A binder for this LysR substrate-binding domain-containing protein from Actinomycetes faced a mixed chemical problem. The site offered leucines, valines and exposed aromatic rings to cover, but among them lay charged side chains, which are costly to bury without a partner. All structures and binding effects described here were computed, and none has been tested by experiment.

The target sequence: MLDAGRADASFMWLPLGEVGLHHAVVRRDRRAVALPPRHRLAGRATLTLADLADEPVVRPAVLTSAEAERFWLADPRPGGRPAPRGPVLPCVEDALLEVARGRGVWFAPQPLSAVIPLGGLRWVEVEDAEPFDLAVVWTDRAPQALVGRLVAEVRSVLGEGRRVRVA

The starting design, an 83-residue minibinder: MSKKRDINLIELLLKILEKIMENFGFSPKQKERFDKLIKELEEEKEEIKKAGSEDEEAEARKEAIKELIEAIYLTFFPPPFSA

Folding the sequences together gives this model.
């Protein structure tokens, strides 16, 4: 992804599928699950992966590796049960439509619940799932000092977002 | 050096946005959001060049970073996908 096209740096969600990339995590968010509004779990304050043992997980059409797929599905599950596989969809809008239709659940970083039009979906934190990590990613060819500055500025903006709310 | 660094950071951000947008899986709404961010960054770069500005606050760049992160979250999929 990064090597061609002269952008020797980018933002990516971990885990990375490509070896030889450097990264610095700039944001970590707890995992939430989108549920149809009448789902038996929709009224819960939080969930566990065990609660979702029989709920198929909607999957993106593009997966970069077996590791990325296992992370997306939240595998392994408690007790070693395999995560149920749901439909493969090309975009978030289609994925959320499948959730609304009761065809599966969707995982996302918890802050997305505040910015996605809810359309009747319920978002519930999954307390024992691995978090989503957003990282700046770069190759050895990137100007290292400039990338370091970018990482610092991104971290400042994200930390300053909290200070801006306080100040 | 802050003027040169500021322009270089904006150019890096523009390259990152271009790379992110090359993925054909983005919706028209997501593309419009990225197009807006690109326009804002280009305007910031031109203002720095014109004013000879060495503005340490870099408010437009900070705002563009916020908008970029928010846009990435709105397009939330593990790395942009292709059909």
């Amino acid at each position: 992804m990064l090597d061609a096209g002269r952008a020797d740096a980018s933002f990516m969600w971990l885990p990375l599928g490509e070896v030889g990339l450097h990264h610095a995590v700039v944001r970590r968010d707890r995992r939430a699950v989108a549920l149809p509004p009448r789902h038996r779990l929709a009224g819960r304050a939080t969930l566990t992966l065990a609660d979702l043992a029989d709920e198929p997980v909607v999957r993106p059409a593009v997966l970069t590796s077996a590791e990325a797929e296992r992370f997306w599905l939240a595998d392994p599950r408690p007790g070693g049960r395999p995560a149920p596989r749901g439909p493969v969809l090309p975009c978030v809008e289609d994925a959320l439509l499948e959730v609304a239709r009761g065809r599966g659940v969707w995982f996302a970083p918890q802050p997305l619940s505040a910015v996605i039009p809810l359309g009747g979906l319920r978002w519930v934190e999954v307390e024992d799932a691995e978090p989503f990590d957003l990282a700046v990613v770069w190759t050895d060819r990137a100007p290292q000092a400039l990338v370091g500055r970018l990482v610092a500025e991104v971290r400042s903006v994200l930390g300053e977002g909290r200070r801006v709310r306080v100040a | 050096m802050s003027k040169k660094r500021d322009i270089n950071l904006i150019e890096l951000l523009l390259k990152i946005l271009e790379k992110i947008m090359e993925n054909f899986g983005f919706s028209p709404k997501q593309k419009e959001r990225f197009d807006k961010l690109i326009k804002e960054l280009e305007e910031e770069k031109e203002e720095i060049k014109k004013a000879g500005s060495e503005d340490e606050e870099a408010e437009a760049r900070k705002e563009a970073i916020k908008e970029l992160i928010e846009a990435i979250y709105l397009t939330f999929f593990p790395p942009p996908f292709s059909a």

The binder met the target with its first and third helices and a C-terminal loop. At each step, a script made substitutions in the parent sequence, the best design up to that point.

The first step's variant, K19->W with K66->R, brought no predicted gain and no loss. In binder helix 1, W19 kept the lysine's hydrogen bond to the backbone of target M1 and spread onto target A7, S10 and M12. In helix 3, R66 added a salt bridge to target E160. The extra contacts earned no clear advantage, and the parent stayed.

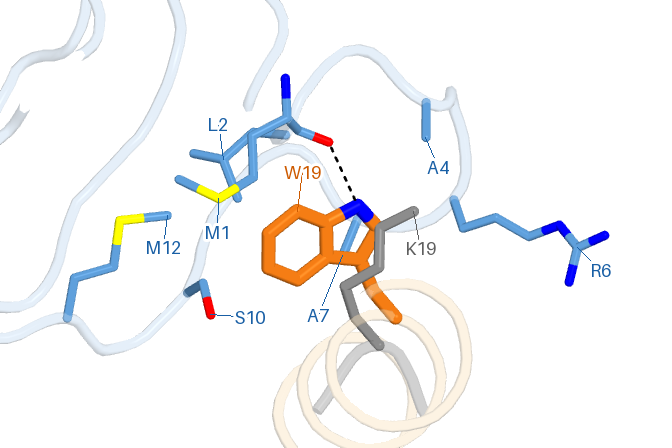
K19->W near target M1, A7, S10 and M12, with the old side chain gray, the new one orange and target residues blue. These views use one predicted model apiece and draw its polar contacts as dashes; the description keeps to bonds found in a majority of the models.

With L13->V, S27->K and F81->R, affinity probably sank far below the parent's. Binder L13 had rested on target L150, while loop residues S27 and F81 only grazed target E93 and V62. The variant had no reliable placement on the target, leaving the cause unclear.

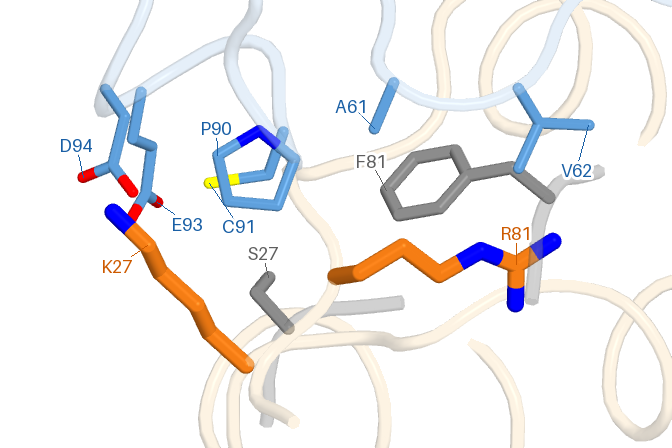
F81->R and S27->K, overlaid on the parent's pose near target V62, P90 and E93.

In the computational screen, L12->I with I72->G was predicted to weaken binding greatly, and the complex could not be modelled with confidence. Binder L12 had lain against target L146 and L150, and I72 against target F11. Glycine offers no side chain to pack and tends to loosen helices, which may have contributed.

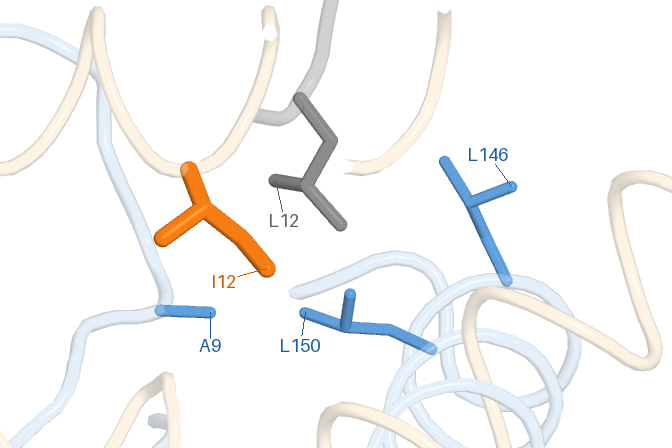
L12->I, overlaid on the parent's pose near target A9, L146 and L150.

T75->I and F81->Q on the target: a probable large impairment, with no dependable pose. Binder T75, in helix 3, had made no lasting contact, and F81 only brushed target V62, so the old contacts did not explain the result.

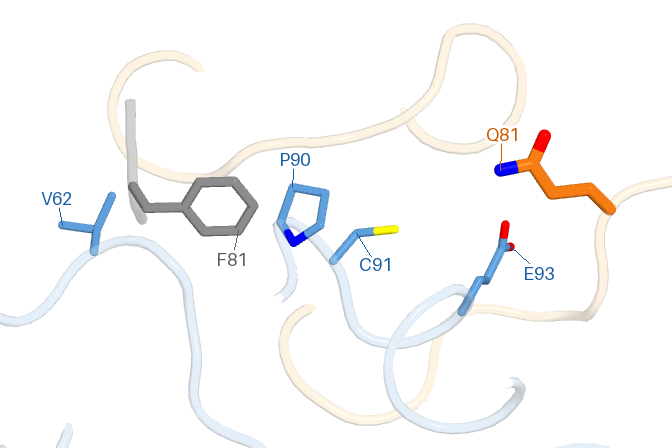
F81->Q, overlaid on the parent's pose near target V62, P90 and C91.

The bottom line on F77->Q, P79->N and P80->G was improved predicted binding, and this variant became the parent sequence. Binder F77 had covered target P60, C91, V92 and W106, whereas Q77 kept only V92. Neither proline had held a steady contact, but N79 now hydrogen-bonded to the backbone of target W13 and P15, and G80 skimmed target V62. The pose shifted, and binder F81 settled against target P60, P90, C91 and V92. Removing the rigid prolines may have let the loop refit, though no substitution could be credited alone.

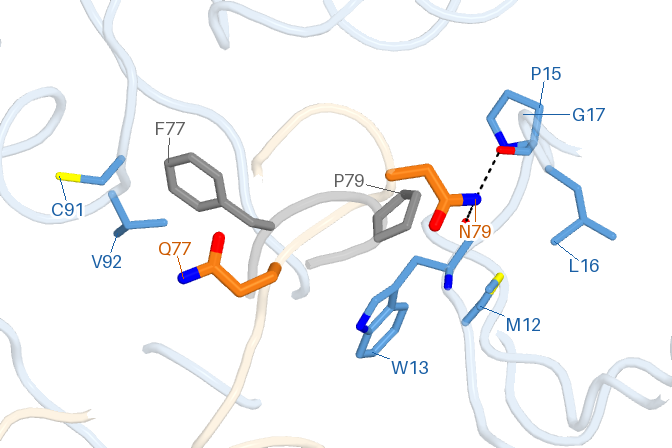
F77->Q and P79->N near target W13, P15, C91 and V92.

The L12->I, Y73->I variant was dropped, as it was expected to bind far worse and found no convincing pose. Besides reshaping the binder's contact with target L146 and L150, it removed a helix 3 tyrosine that packed against target W13 and P111 and hydrogen-bonded to target R27 and D29. Isoleucine's side chain cannot make those bonds.

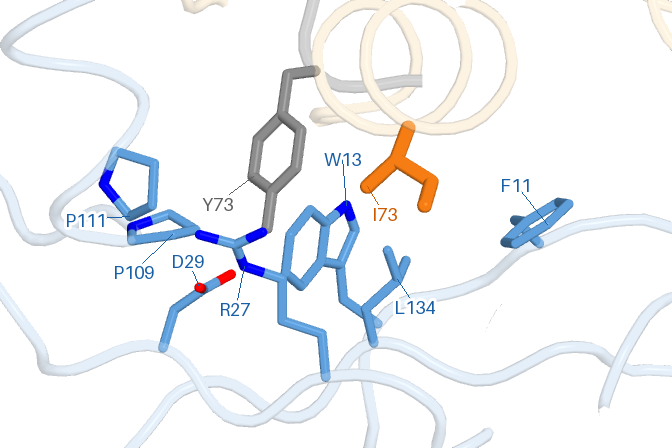
Y73->I, overlaid on the parent's pose near target W13, R27 and D29.

The affinity of the K19->W, Q30->K, K62->R variant probably fell far below the parent's. Binder W19 lay on target M1 and A7, R62 kept the salt bridge to target E160 while adding V157, and position 30 still made no steady contact. These local changes looked harmless, but the pose moved and binder I16 lost target F11, perhaps outweighing them.

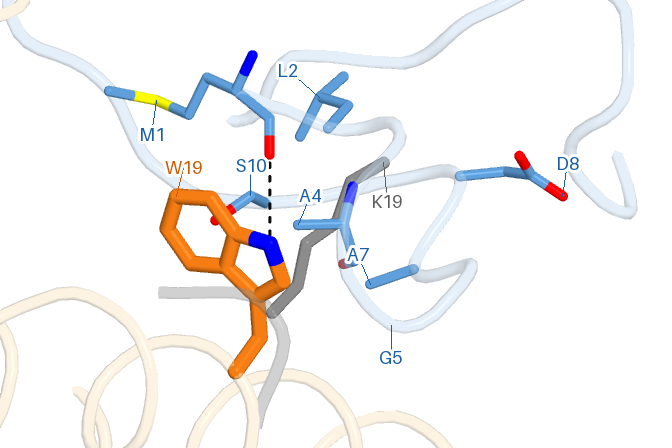
K19->W near target M1, L2 and A7.

Next, L9->D, L12->I and F81->L were predicted to weaken binding severely, leaving the binder's position uncertain. Binder L9 and L12 had shared target L146 and L150, a greasy surface that would poorly suit a charged aspartate. The variant also gave up the F81 ring beside target P60 and V92, so the blame could not be divided.

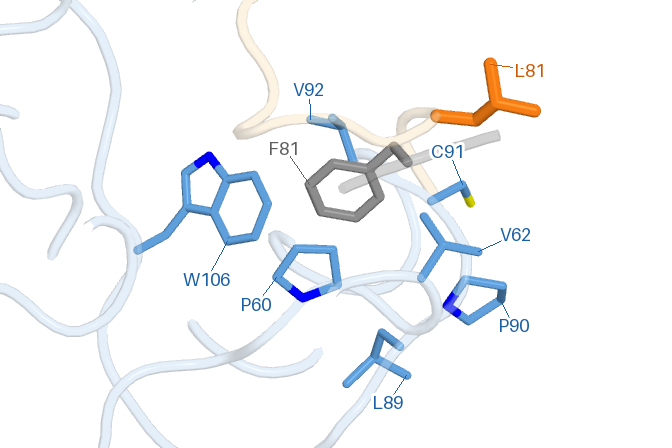
F81->L, overlaid on the parent's pose near target P60, P90, C91 and V92.

N8->D, L13->W and Y73->H together were a probable major impairment, and no trustworthy pose emerged. Binder N8 and L13 had only glanced off target L146 and L150. Tryptophan may have crowded helix 1, and histidine may have been too short to reproduce tyrosine's bonds to target R27 and D29.

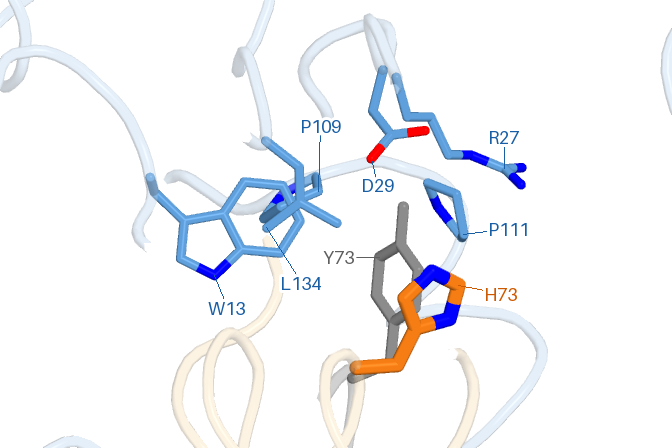
Y73->H, overlaid on the parent's pose near target W13, R27 and D29.

For I16->M with Y73->W, the bottom line was much poorer predicted binding. Binder M16 retained target A9, S10 and F11 and also reached L150. W73 still lay against target W13, R27 and D29, but the hydrogen bonds were gone. This suggested that the tyrosine hydroxyl mattered, although position 73 was never changed alone.

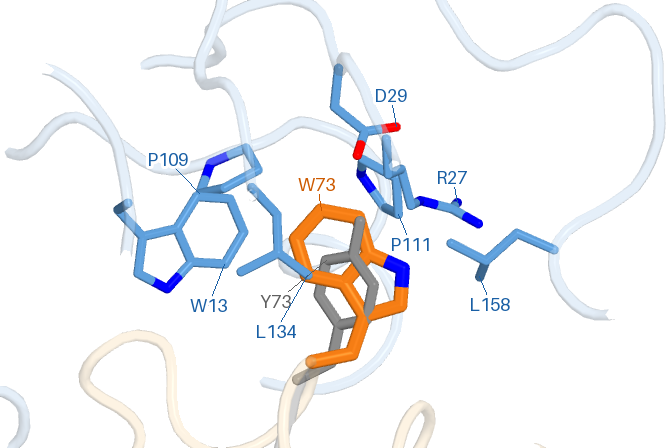
Y73->W near target W13, R27, D29 and P109.

The F76->K, F81->Y variant was discarded, with far worse binding predicted. Binder F76 had nestled among target W13, A108, P109, L112 and F132, a nonpolar pocket ill suited to a charge. In the shifted pose, K76 touched target I116 instead, Y81 moved to target M12, and binder L12 lost target L150. Emptying the pocket was a plausible cause.

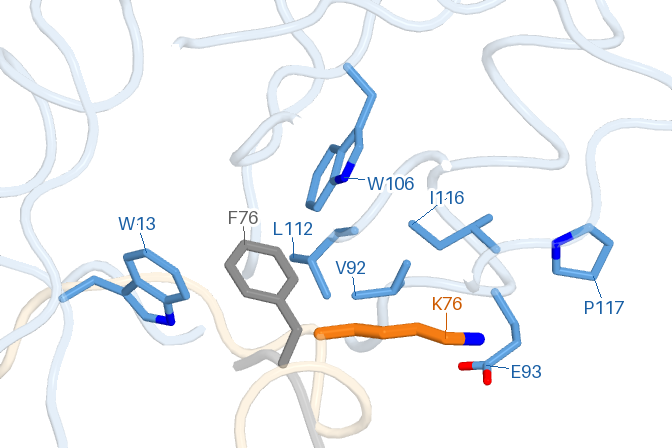
F76->K near target W13, L112 and I116.

With I69->F and N79->W, affinity probably dropped far beneath the parent's. Binder F69 kept target L158 and added R27, while W79 spread over target P15, L63, A68, F71 and W72. However, the asparagine's backbone hydrogen bonds disappeared and the pose shifted. The added nonpolar contact apparently did not make up for what was lost.

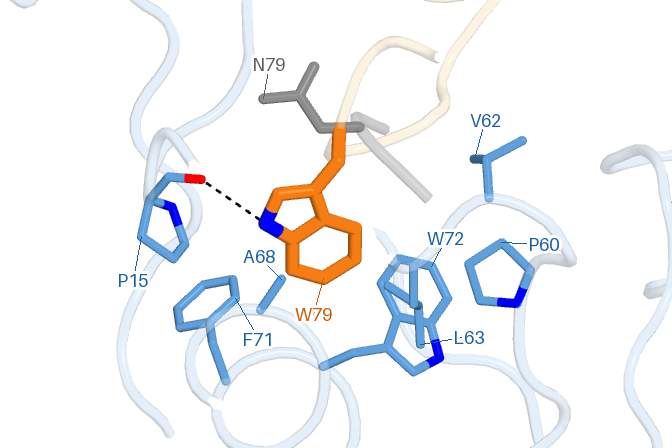
N79->W near target P15, L63, F71 and W72.

The screen predicted that L9->V, P78->I and F81->Y would weaken binding sharply. The shorter binder V9 left target L146 and L150 for R149. I78 abandoned the proline's contact with target W72, and Y81 swung over to target W13, F71 and W72 as the pose changed. Disturbed packing in both helix 1 and the loop may have been responsible.

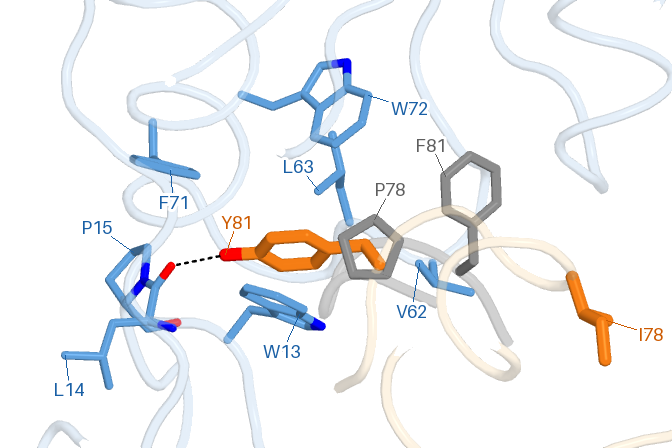
F81->Y and P78->I near target W13, F71 and W72, with the old binder overlaid on the new pose.

L12->Q and L74->I on the target: probably a heavy impairment, without a credible pose. Binder L74 had touched target I116 from helix 3, and L12 had covered target L146 and L150. Every variant altering L12 fared badly, whether polar or branched differently, hinting that leucine's shape mattered, though each carried other substitutions.

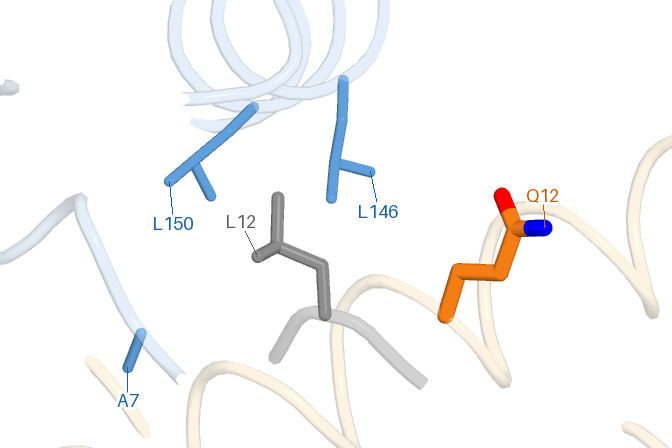
L12->Q near target A7, L146 and L150.

The bottom line on N8->E with Q77->L was that predicted binding was essentially unaffected, so the parent remained. Binder E8 grazed target L146 just as asparagine had, and L77 traded packing on target V92 for faint contacts with W13, V62 and V92. Both positions seemed peripheral in this pose.

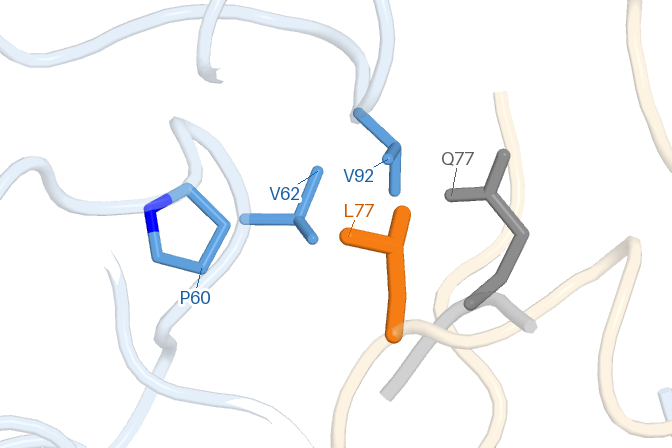
Q77->L near target P60, V62 and V92.

The R5->E, K66->R variant was a keeper, predicted to bind the target better. Binder R5, in helix 1, had placed its positive charge beside target R149, and E5 turned that repulsion into a salt bridge. R66 only brushed target V157, where lysine had packed. The charge reversal was the likelier source of the gain, although it was not tried alone.

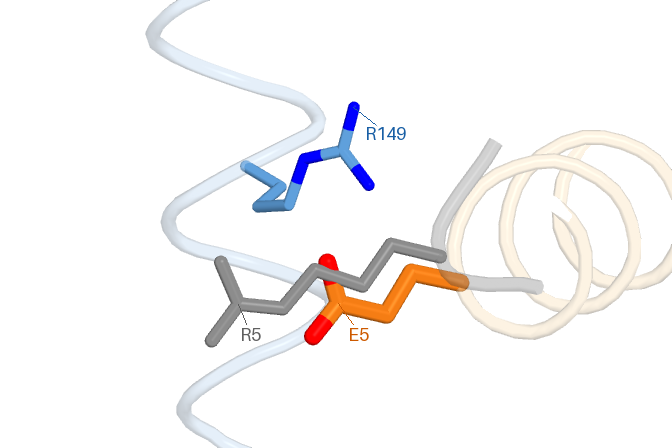
R5->E beside target R149.

This variant was the best overall, carrying R5->E, K66->R, F77->Q, P79->N and P80->G. It had a confidently modelled interface and was predicted to bind far better than the starting design.

The final sequence: MSKKEDINLIELLLKILEKIMENFGFSPKQKERFDKLIKELEEEKEEIKKAGSEDEEAEARKEAIRELIEAIYLTFQPNGFSA

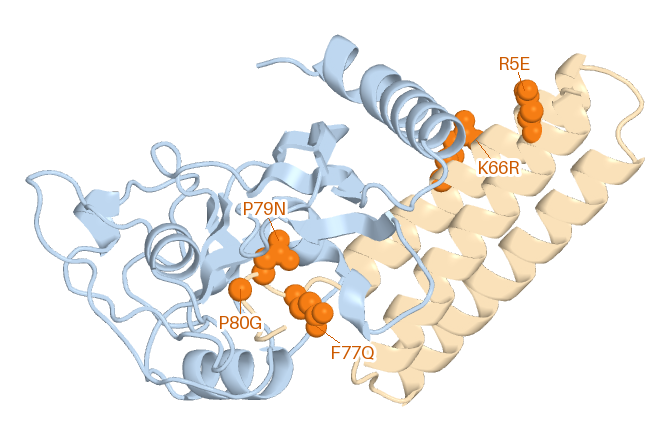
The final complex, with the target pale blue, the binder pale orange and side chains that differ from the start as orange spheres.

The predictions favored a nonpolar core at this interface: binder leucines 9 and 12 on target L146 and L150, I16, L68 and I72 around target F11, and I65 against target V154 and V157. They favored tyrosine at binder position 73, hydrogen-bonding to target R27 and D29, and phenylalanine at 76, in the pocket by target W13 and F132. In the loop, the preferred design had P78 on target W72 and N79 bonded to the backbone of target W13, followed by glycine. At the rim, it paired acidic E5 and D6 with target R149, and R61 with target E153.

The changes to avoid, judged from variants with several substitutions each, were a positive charge at binder position 5, polar or smaller residues in the nonpolar core, replacement of Y73 or F76, and bulk in place of N79's hydrogen bonding. Replacing F81 also went with poor predictions, although it was not a steady contact in the final model.